The target is a molybdopterin-guanine dinucleotide biosynthesis protein B (MobB) domain-containing protein from Methanomicrobiales.

Target sequence: MKVIQLAGRSNSGKTTFIKKLIPELNKVGPVGVIKHLGDHDYILEKGKDSTVFFEAGAHISIGIDSTKSVIALHNDSLEEMLTFLFRQGISFAVIEGFKKRSFKKIVLGELETENSLLINPDIPTVLNALDLFDDFYPQALTE

Starting nanobody, numbered sequentially along the chain: EVQLVESGGGLVQAGGSLRLSCVASGITVSGRPLAWYRQPPGNERDWVATIDGGKTAYADSVKGRFTVSRDNAKNTLYLQMNSLEPEDTATYYCWDPDNAIWGQGTLVTVSS

This is the structural model for those sequences.
């Protein structure tokens, strides 16, 4: 699974860039997205039975409709979420944030950081460089 | 101290060839990603090519014309540029992503 981390200051256009990147990556393989919310709590939708069950202490709550599922789980580990994406057969894990992590990254704007593989790229540039991003394997996996 | 020093720029006619060199010091060119970027006059700095281990990647505009390579014994990154076009006119920079270090650049001018 390739790990594609985006770095940049607030309002550098990271979210807009990821929204444009997802459809193009999906042509090559399935995409998962992980966003670092920083100091903000994720607010679950009130009044949903799945939210009620999660707040009551369920470790995992899954709401399923006719087309999609929503999952809440008590886990804040990036490594465990990357492992989860890997086990789902995801080809590209797109990470927004986690700037303290040392993955090879796309940098938007004028942020100077280590492991800046691509600086202010367009989408075609990212697609041409896909093989250069870090490979993620769960612990003790070889291949 | 990490330093990247580009050379081999100059004036060349359209259809010509040129080889750029980037001599590294304070790092080894092996076992790390290294890249070429270019800045056309009055424009942003654009990605050209990256080499990382046995892997290479190229911008669409240079595929089939440019080749990135390295010589580990000389600690040098190369960009072989063939079938040059006026649109290839730019200052070419060597880039070390790991240390966030640019070279000083070398000017390439392609005349029609």
């Amino acid at each position: 699974m390739k790990v594609i981390q985006l770095a940049g200051r607030s309002n550098s256009g990271k979210t807009t860039f990821i929204k444009k990147l997802i459809p193009e990556l999906n042509k090559v393989g399935p995409v998962g997205v992980i966003k670092h919310l920083g100091d903000h709590d994720y607010i679950l939708e009130k009044g949903k039975d799945s939210t009620v069950f999660f707040e009551a202490g369920a470790h995992i709550s899954i709401g399923i409709d006719s087309t999609k599922s929503v999952i809440a789980l008590h886990n804040d580990s990036l490594e465990e979420m990357l492992t989860f994406l890997f086990r789902q057969g995801i080809s590209f894990a797109v990470i927004e944030g986690f700037k303290k992590r040392s993955f090879k990254k796309i940098v938007l704007g004028e942020l100077e950081t280590e492991n800046s593989l691509l600086i202010n790229p367009d989408i075609p540039t990212v697609l041409n460089a896909l093989d250069l991003f870090d490979d993620f394997y769960p612990q003790a996996l070889t291949e | 101290e990490v330093q990247l020093v580009e050379s081999g720029g100059g004036l060349v006619q359209a259809g010509g060839s040129l080889r750029l060199s980037c001599v590294a010091s304070g790092i080894t060119v092996s076992g790390r990603p290294l890249a070429w970027y270019r800045q056309p006059p009055g424009n942003e700095r654009d990605w050209v090519a990256t080499i990382d281990g046995g892997k290479t990647a190229y911008a669409d505009s240079v595929k089939g014309r440019f080749t990135v390579s390295r010589d580990n014994a000389k600690n040098t990154l190369y960009l072989q540029m063939n079938s040059l076009e006026p649109e290839d006119t730019a200052t070419y920079y060597c880039w070390d992503p790991d240390n966030a270090i640019w070279g000083q650049g070398t000017l390439v001018t392609v005349s029609s």

All structures and binding outcomes here are computed predictions, not measurements.

Q: Does p.Pro33Glu + p.Trp95Tyr strengthen the nanobody's predicted binding?

A: No, predicted binding is far weaker than for the reference, the best design so far, which here is the starting nanobody. In the reference, Pro33 in CDR1 only grazes target Lys104 and Leu117, while Trp95 in CDR3 hydrogen-bonds to the backbone of target Ser116 and rests against Ile119. The variant yields no reliable complex, and neither change can be blamed alone. Both are dropped.

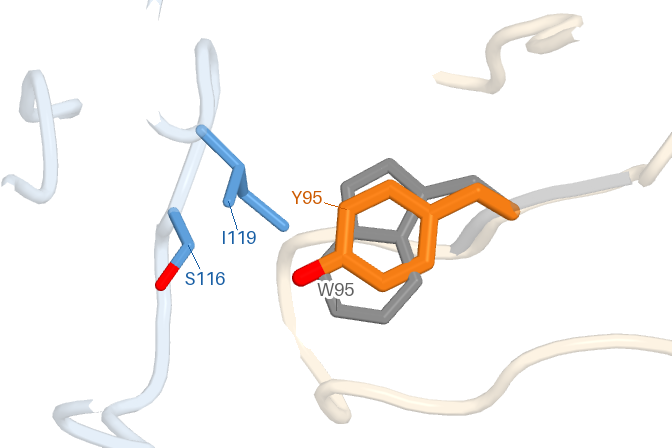
Position 95 with p.Trp95Tyr laid onto the reference pose, showing the old side chain in gray, the new one in orange, and target Ser116 and Ile119 in blue. These views use one predicted model apiece and draw its polar contacts as dashes; the text follows the consensus of the predictions, so the two can differ.

Q: Does p.Asp52Ser reduce predicted affinity?

A: No, predicted affinity seems steady. Asp52 in CDR2 forms a salt bridge with target Lys104, whereas the small, neutral serine only brushes Lys104 and Leu132. The charge pair appears dispensable in this setting, but removing it gains nothing, so Asp52 stays.

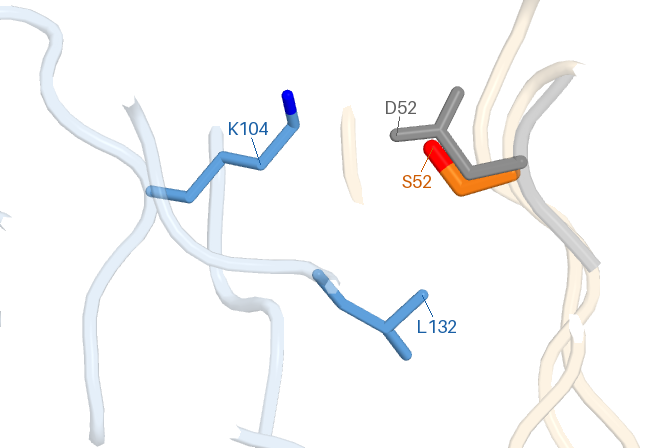
The p.Asp52Ser change beside target Lys104 and Leu132.

Q: Quick check on p.Ala57Leu + p.Pro97Ala: gain, loss, or wash?

A: A large predicted loss. In the reference, Ala57 in CDR2 sits against target Leu132, and Pro97 in CDR3 lies on target Leu117 while making backbone hydrogen bonds with Asn115 and Ser116. The variant cannot be placed with confidence. Added bulk at 57 or lost rigidity at 97 could be responsible, and neither change is kept.

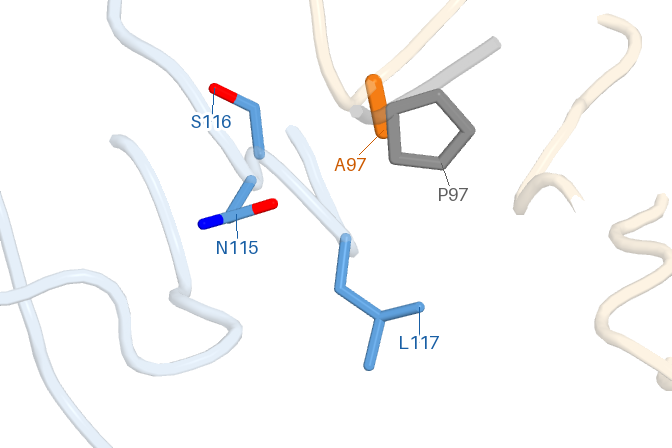
The p.Pro97Ala change beside target Asn115, Ser116 and Leu117.

Q: Does p.Lys55His strengthen modelled binding?

A: No, modelled binding becomes much weaker, with no dependable pose. Lys55 in CDR2 lies near the like charge of target Lys2, but it also leans on target Asp131 and hydrogen-bonds to its backbone. A shorter, mostly neutral histidine should ease the repulsion, yet it may lack the reach for that bond. Lys55 stays.

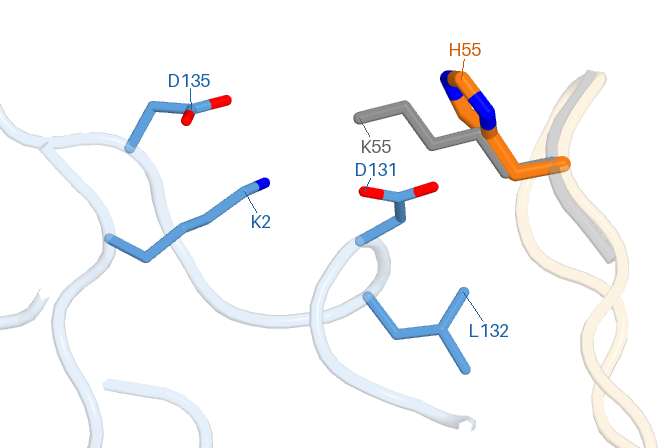
The p.Lys55His change among target Lys2, Asp131, Leu132 and Asp135.

Q: Does p.Tyr58Trp reduce computed affinity?

A: No, computed affinity seems to increase, and this variant becomes the reference. Both residues at this CDR2 position hydrogen-bond to target Asn128 through their backbone, while binder Lys63 loses its own bond to Asn128. The contacts do not explain the gain, since the larger ring adds none.

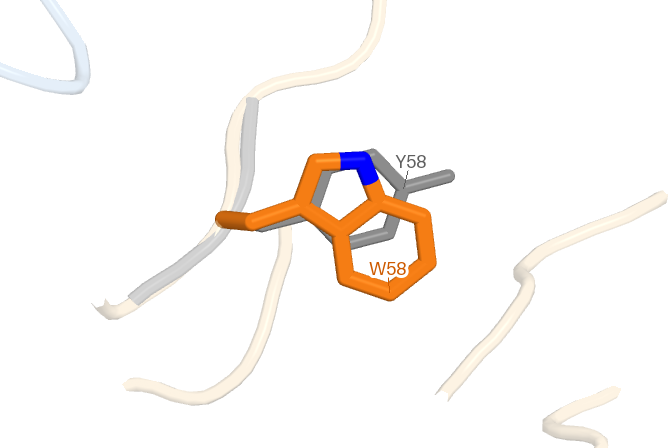
The p.Tyr58Trp change, with no target residue near enough to be drawn.

Q: Is p.Thr50Ile a gain, a loss, or a wash?

A: A predicted loss. Thr50 in CDR2 nestles against target Leu132. Isoleucine keeps that contact and also reaches target Leu117, but binder Ala57 comes away from Leu132. A greasier residue looks well suited to two leucines, yet threonine's hydroxyl may help hold the local arrangement together. Thr50 stays.

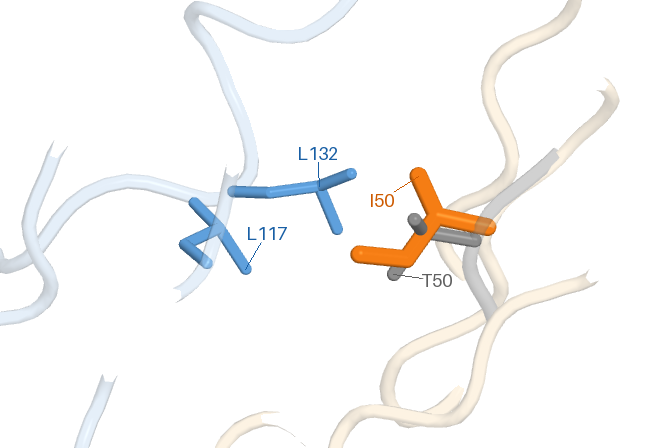
The p.Thr50Ile change beside target Leu117 and Leu132.

Q: Does p.Pro97Ile + p.Asp98Lys strengthen predicted binding?

A: Yes, predicted binding is much stronger, and both CDR3 changes enter the reference. Ile97 retains proline's backbone bonds to target Asn115 and Ser116 and extends its packing from Leu117 to all three residues. Asp98 only skims target Glu114 and Asn115, whereas Lys98 forms a backbone-to-backbone bond with Asn115. Binder Lys55 stops packing against target Asp131.

The pair seems to fit CDR3 more closely along this target loop, and removing a negative charge near Glu114 may also help. The credit cannot be divided between the two changes.

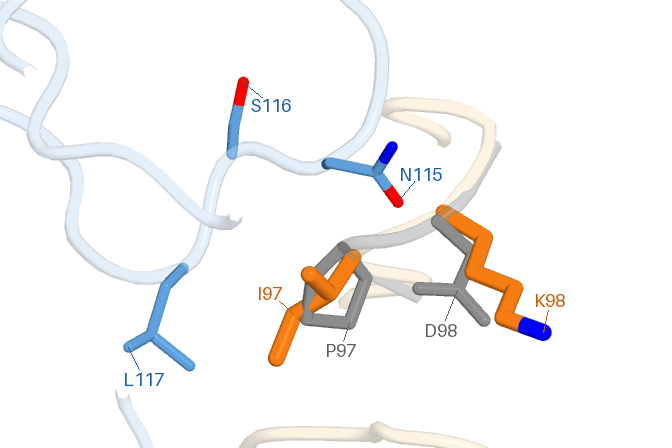
The p.Pro97Ile + p.Asp98Lys changes along target Asn115, Ser116 and Leu117.

Q: Does p.Ala57Leu alone reduce expected affinity?

A: Yes, expected affinity falls sharply, and no credible complex emerges. In the current reference, the methyl group of Ala57 fits against target Ala129 and Leu132, a helical surface that probably leaves no room for leucine. This change may therefore account for the earlier loss alongside p.Pro97Ala. Ala57 stays.

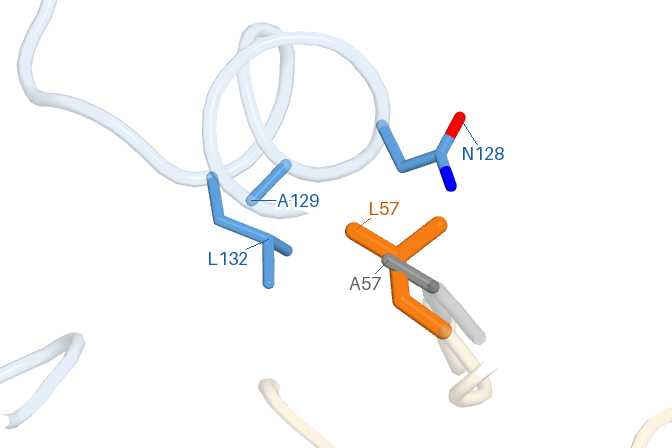
The p.Ala57Leu change facing target Asn128, Ala129 and Leu132.

Q: Quick check on p.Lys55Asn: gain, loss, or wash?

A: A loss in the model. Lys55 now lies against target Leu132 and still bonds to the Asp131 backbone, while asparagine makes only glancing contact with either. As with histidine, lysine's reach seems worth more than relief from the repulsion with target Lys2. The reference is unchanged.

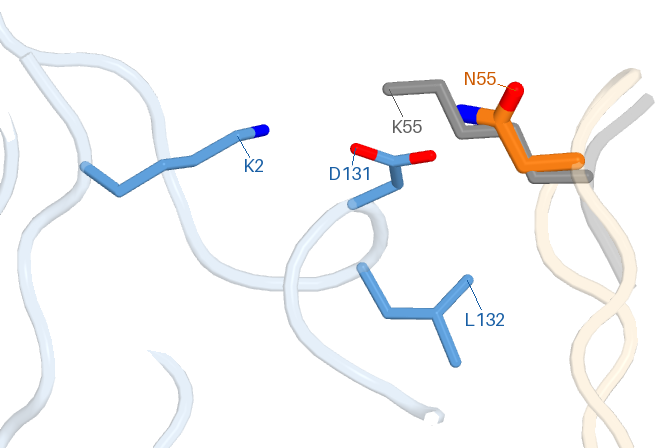
The p.Lys55Asn change near target Lys2, Asp131 and Leu132.

Q: Does p.Pro33Asn + p.Lys98Asp strengthen computed binding?

A: No, computed binding is far weaker. Pro33 has no consistent target contact, and Asn33 merely grazes target Lys104. Restoring Asp98 trades the backbone bond with target Asn115 for faint contact with Glu114 and Asn115. Binder Ile97 also loses its bond and packing with target Ser116, and Trp58 its bond with Asn128, although framework Tyr37 gains a bond to the target's Leu117 backbone.

This is consistent with Lys98 supporting the loop pairing, but the change at 33 could contribute too. Both are dropped.

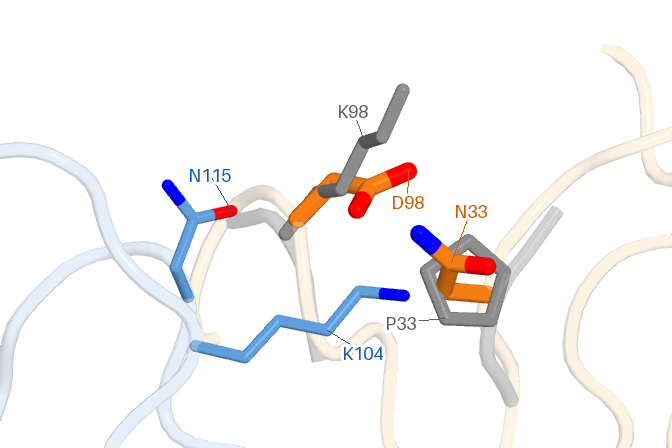
The p.Pro33Asn + p.Lys98Asp changes with target Lys104 and Asn115.

Q: Does p.Ala57Val reduce predicted affinity?

A: Yes, predicted affinity drops steeply. Alanine touches target Ala129 and Leu132, whereas valine touches Asn128 and Leu132, and neighboring binder Trp58 loses its backbone bond to Asn128. Even two extra methyl groups appear to displace CDR2 on the helix, matching the crowding suspected for leucine. Ala57 stays.

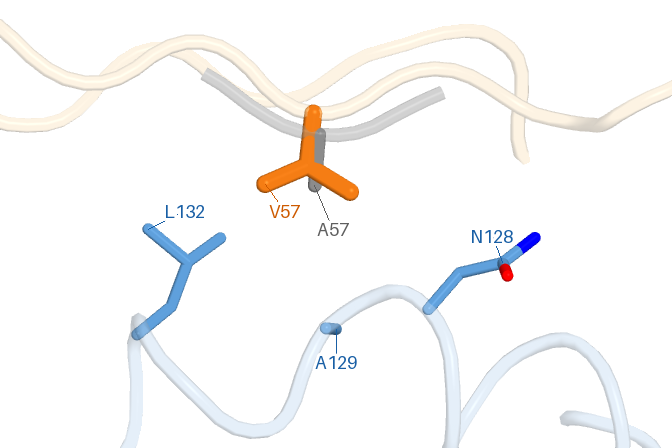
The p.Ala57Val change facing target Asn128, Ala129 and Leu132.

Q: Is p.Trp95Phe a gain, a loss, or a wash?

A: A predicted gain, and Phe95 joins the reference. Phenylalanine cannot make tryptophan's hydrogen bond to the target's Ser116 backbone, but it packs against both Ser116 and Ile119. The smaller, nonpolar ring may sit well enough to outweigh the lost bond. Tyrosine is similar in size, but its earlier loss came with a second change and a different CDR3, so the two are not directly comparable.

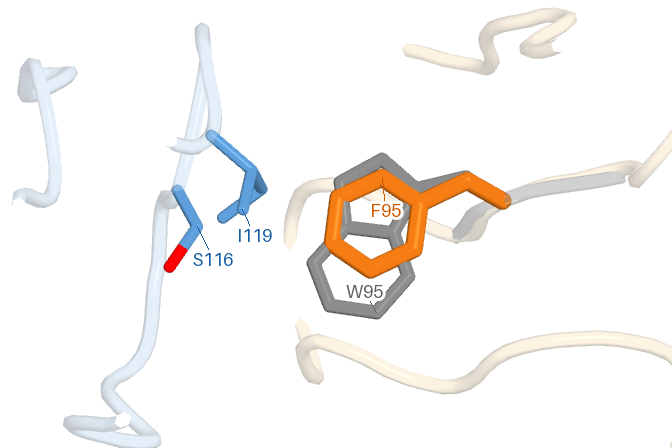
The p.Trp95Phe change beside target Ser116 and Ile119.

Q: Does p.Thr50Val strengthen modelled binding?

A: No, modelled binding is much weaker. Valine contacts target Leu132 just as threonine does, but framework Trp47 loses contact with target Ala129. Valine is close to threonine in shape, and isoleucine also fares worse, so the missing hydroxyl is a plausible common cause. Thr50 stays, though no hydrogen bond from it to the target is seen.

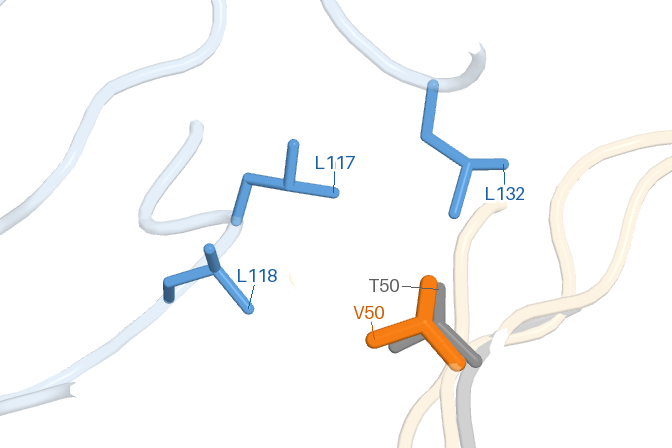
The p.Thr50Val change near target Leu117, Leu118 and Leu132.

Q: Does p.Asp52Phe + p.Phe95Leu reduce computed affinity?

A: Yes, computed affinity seems to fall a long way, with no trustworthy pose. The pair puts a bulky ring in place of the salt-bridge partner of target Lys104, and removes the ring that rests on target Ser116 and Ile119. Either could be harmful, and neither is carried forward.

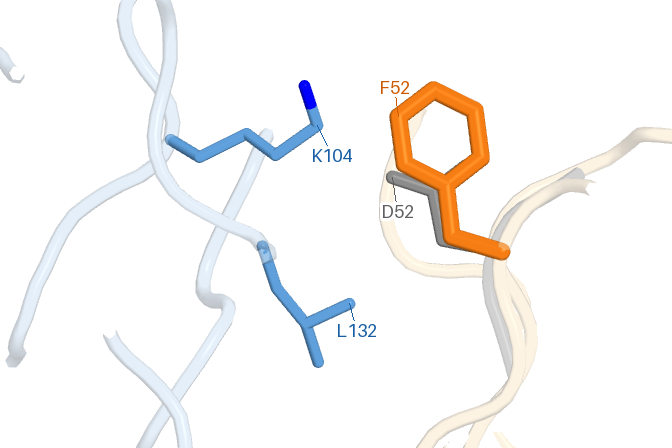
The p.Asp52Phe change beside target Lys104 and Leu132.

Q: Quick check on p.Asp52Asn: gain, loss, or wash?

A: A large predicted loss. The neutral amide gives up the salt bridge, leaving only slight contact with target Lys104 and Leu132, and binder Lys55 slips off Leu132. Lost charge cannot be the whole explanation, because serine is tolerated in the starting design. Asparagine may fit less well, or the changes kept since then may make the bridge more important. Asp52 stays.

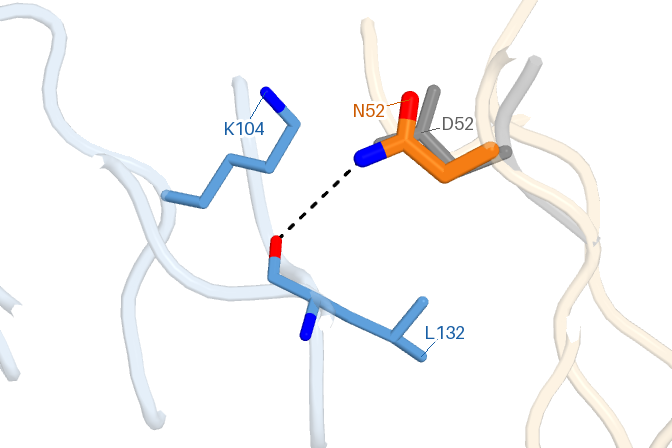
The p.Asp52Asn change beside target Lys104 and Leu132.

The best design overall carries p.Tyr58Trp + p.Trp95Phe + p.Pro97Ile + p.Asp98Lys. It has a confidently modelled interface and is predicted to bind far better than the starting nanobody.

Final sequence: EVQLVESGGGLVQAGGSLRLSCVASGITVSGRPLAWYRQPPGNERDWVATIDGGKTAWADSVKGRFTVSRDNAKNTLYLQMNSLEPEDTATYYCFDIKNAIWGQGTLVTVSS

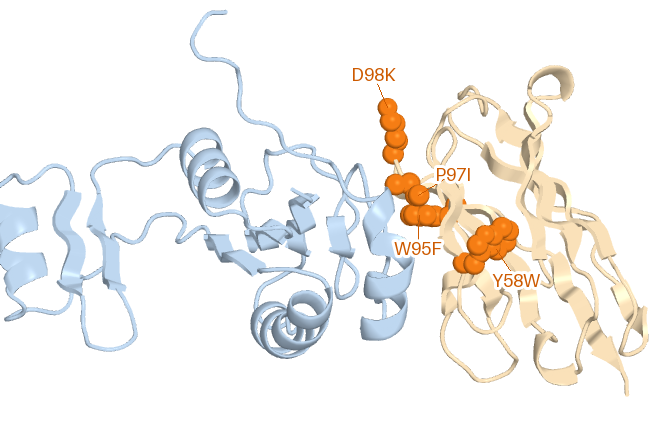
The whole final complex, with the target in pale blue, the binder in pale orange, and side chains that differ from the start as orange spheres.

Along the target's loop from Asn115 to Ile119, the predictions favor backbone pairing backed by nonpolar packing. Binder Ile97 and Lys98 together supply the pairing, with Ile97 also covering Leu117. The compact aromatic Phe95 joins framework Tyr37 and Trp102 around target Ile119, and Tyr37 bonds to its backbone.

On the helical surface from target Thr125 to Leu132, the predictions favor a close fit: a tiny alanine at binder position 57, a small hydroxyl-bearing threonine at 50, and a long lysine at 55 to reach the Asp131 backbone. Framework Trp47 spans target Leu118, Thr125, Asn128 and Ala129, while binder Asp60 and the Trp58 backbone bond to Asn128. Tryptophan is preferred to tyrosine at 58 for reasons that remain unclear, and aspartate at 52, opposite target Lys104, is the safest choice.

The predictions disfavor extra bulk at binder position 57, purely nonpolar replacements at 50, shorter side chains at 55, and asparagine at 52. Replacing Pro33, putting tyrosine or leucine at 95, phenylalanine at 52 or alanine at 97, and restoring Asp98 all fare poorly too, but only in pairs, so their individual effects remain uncertain.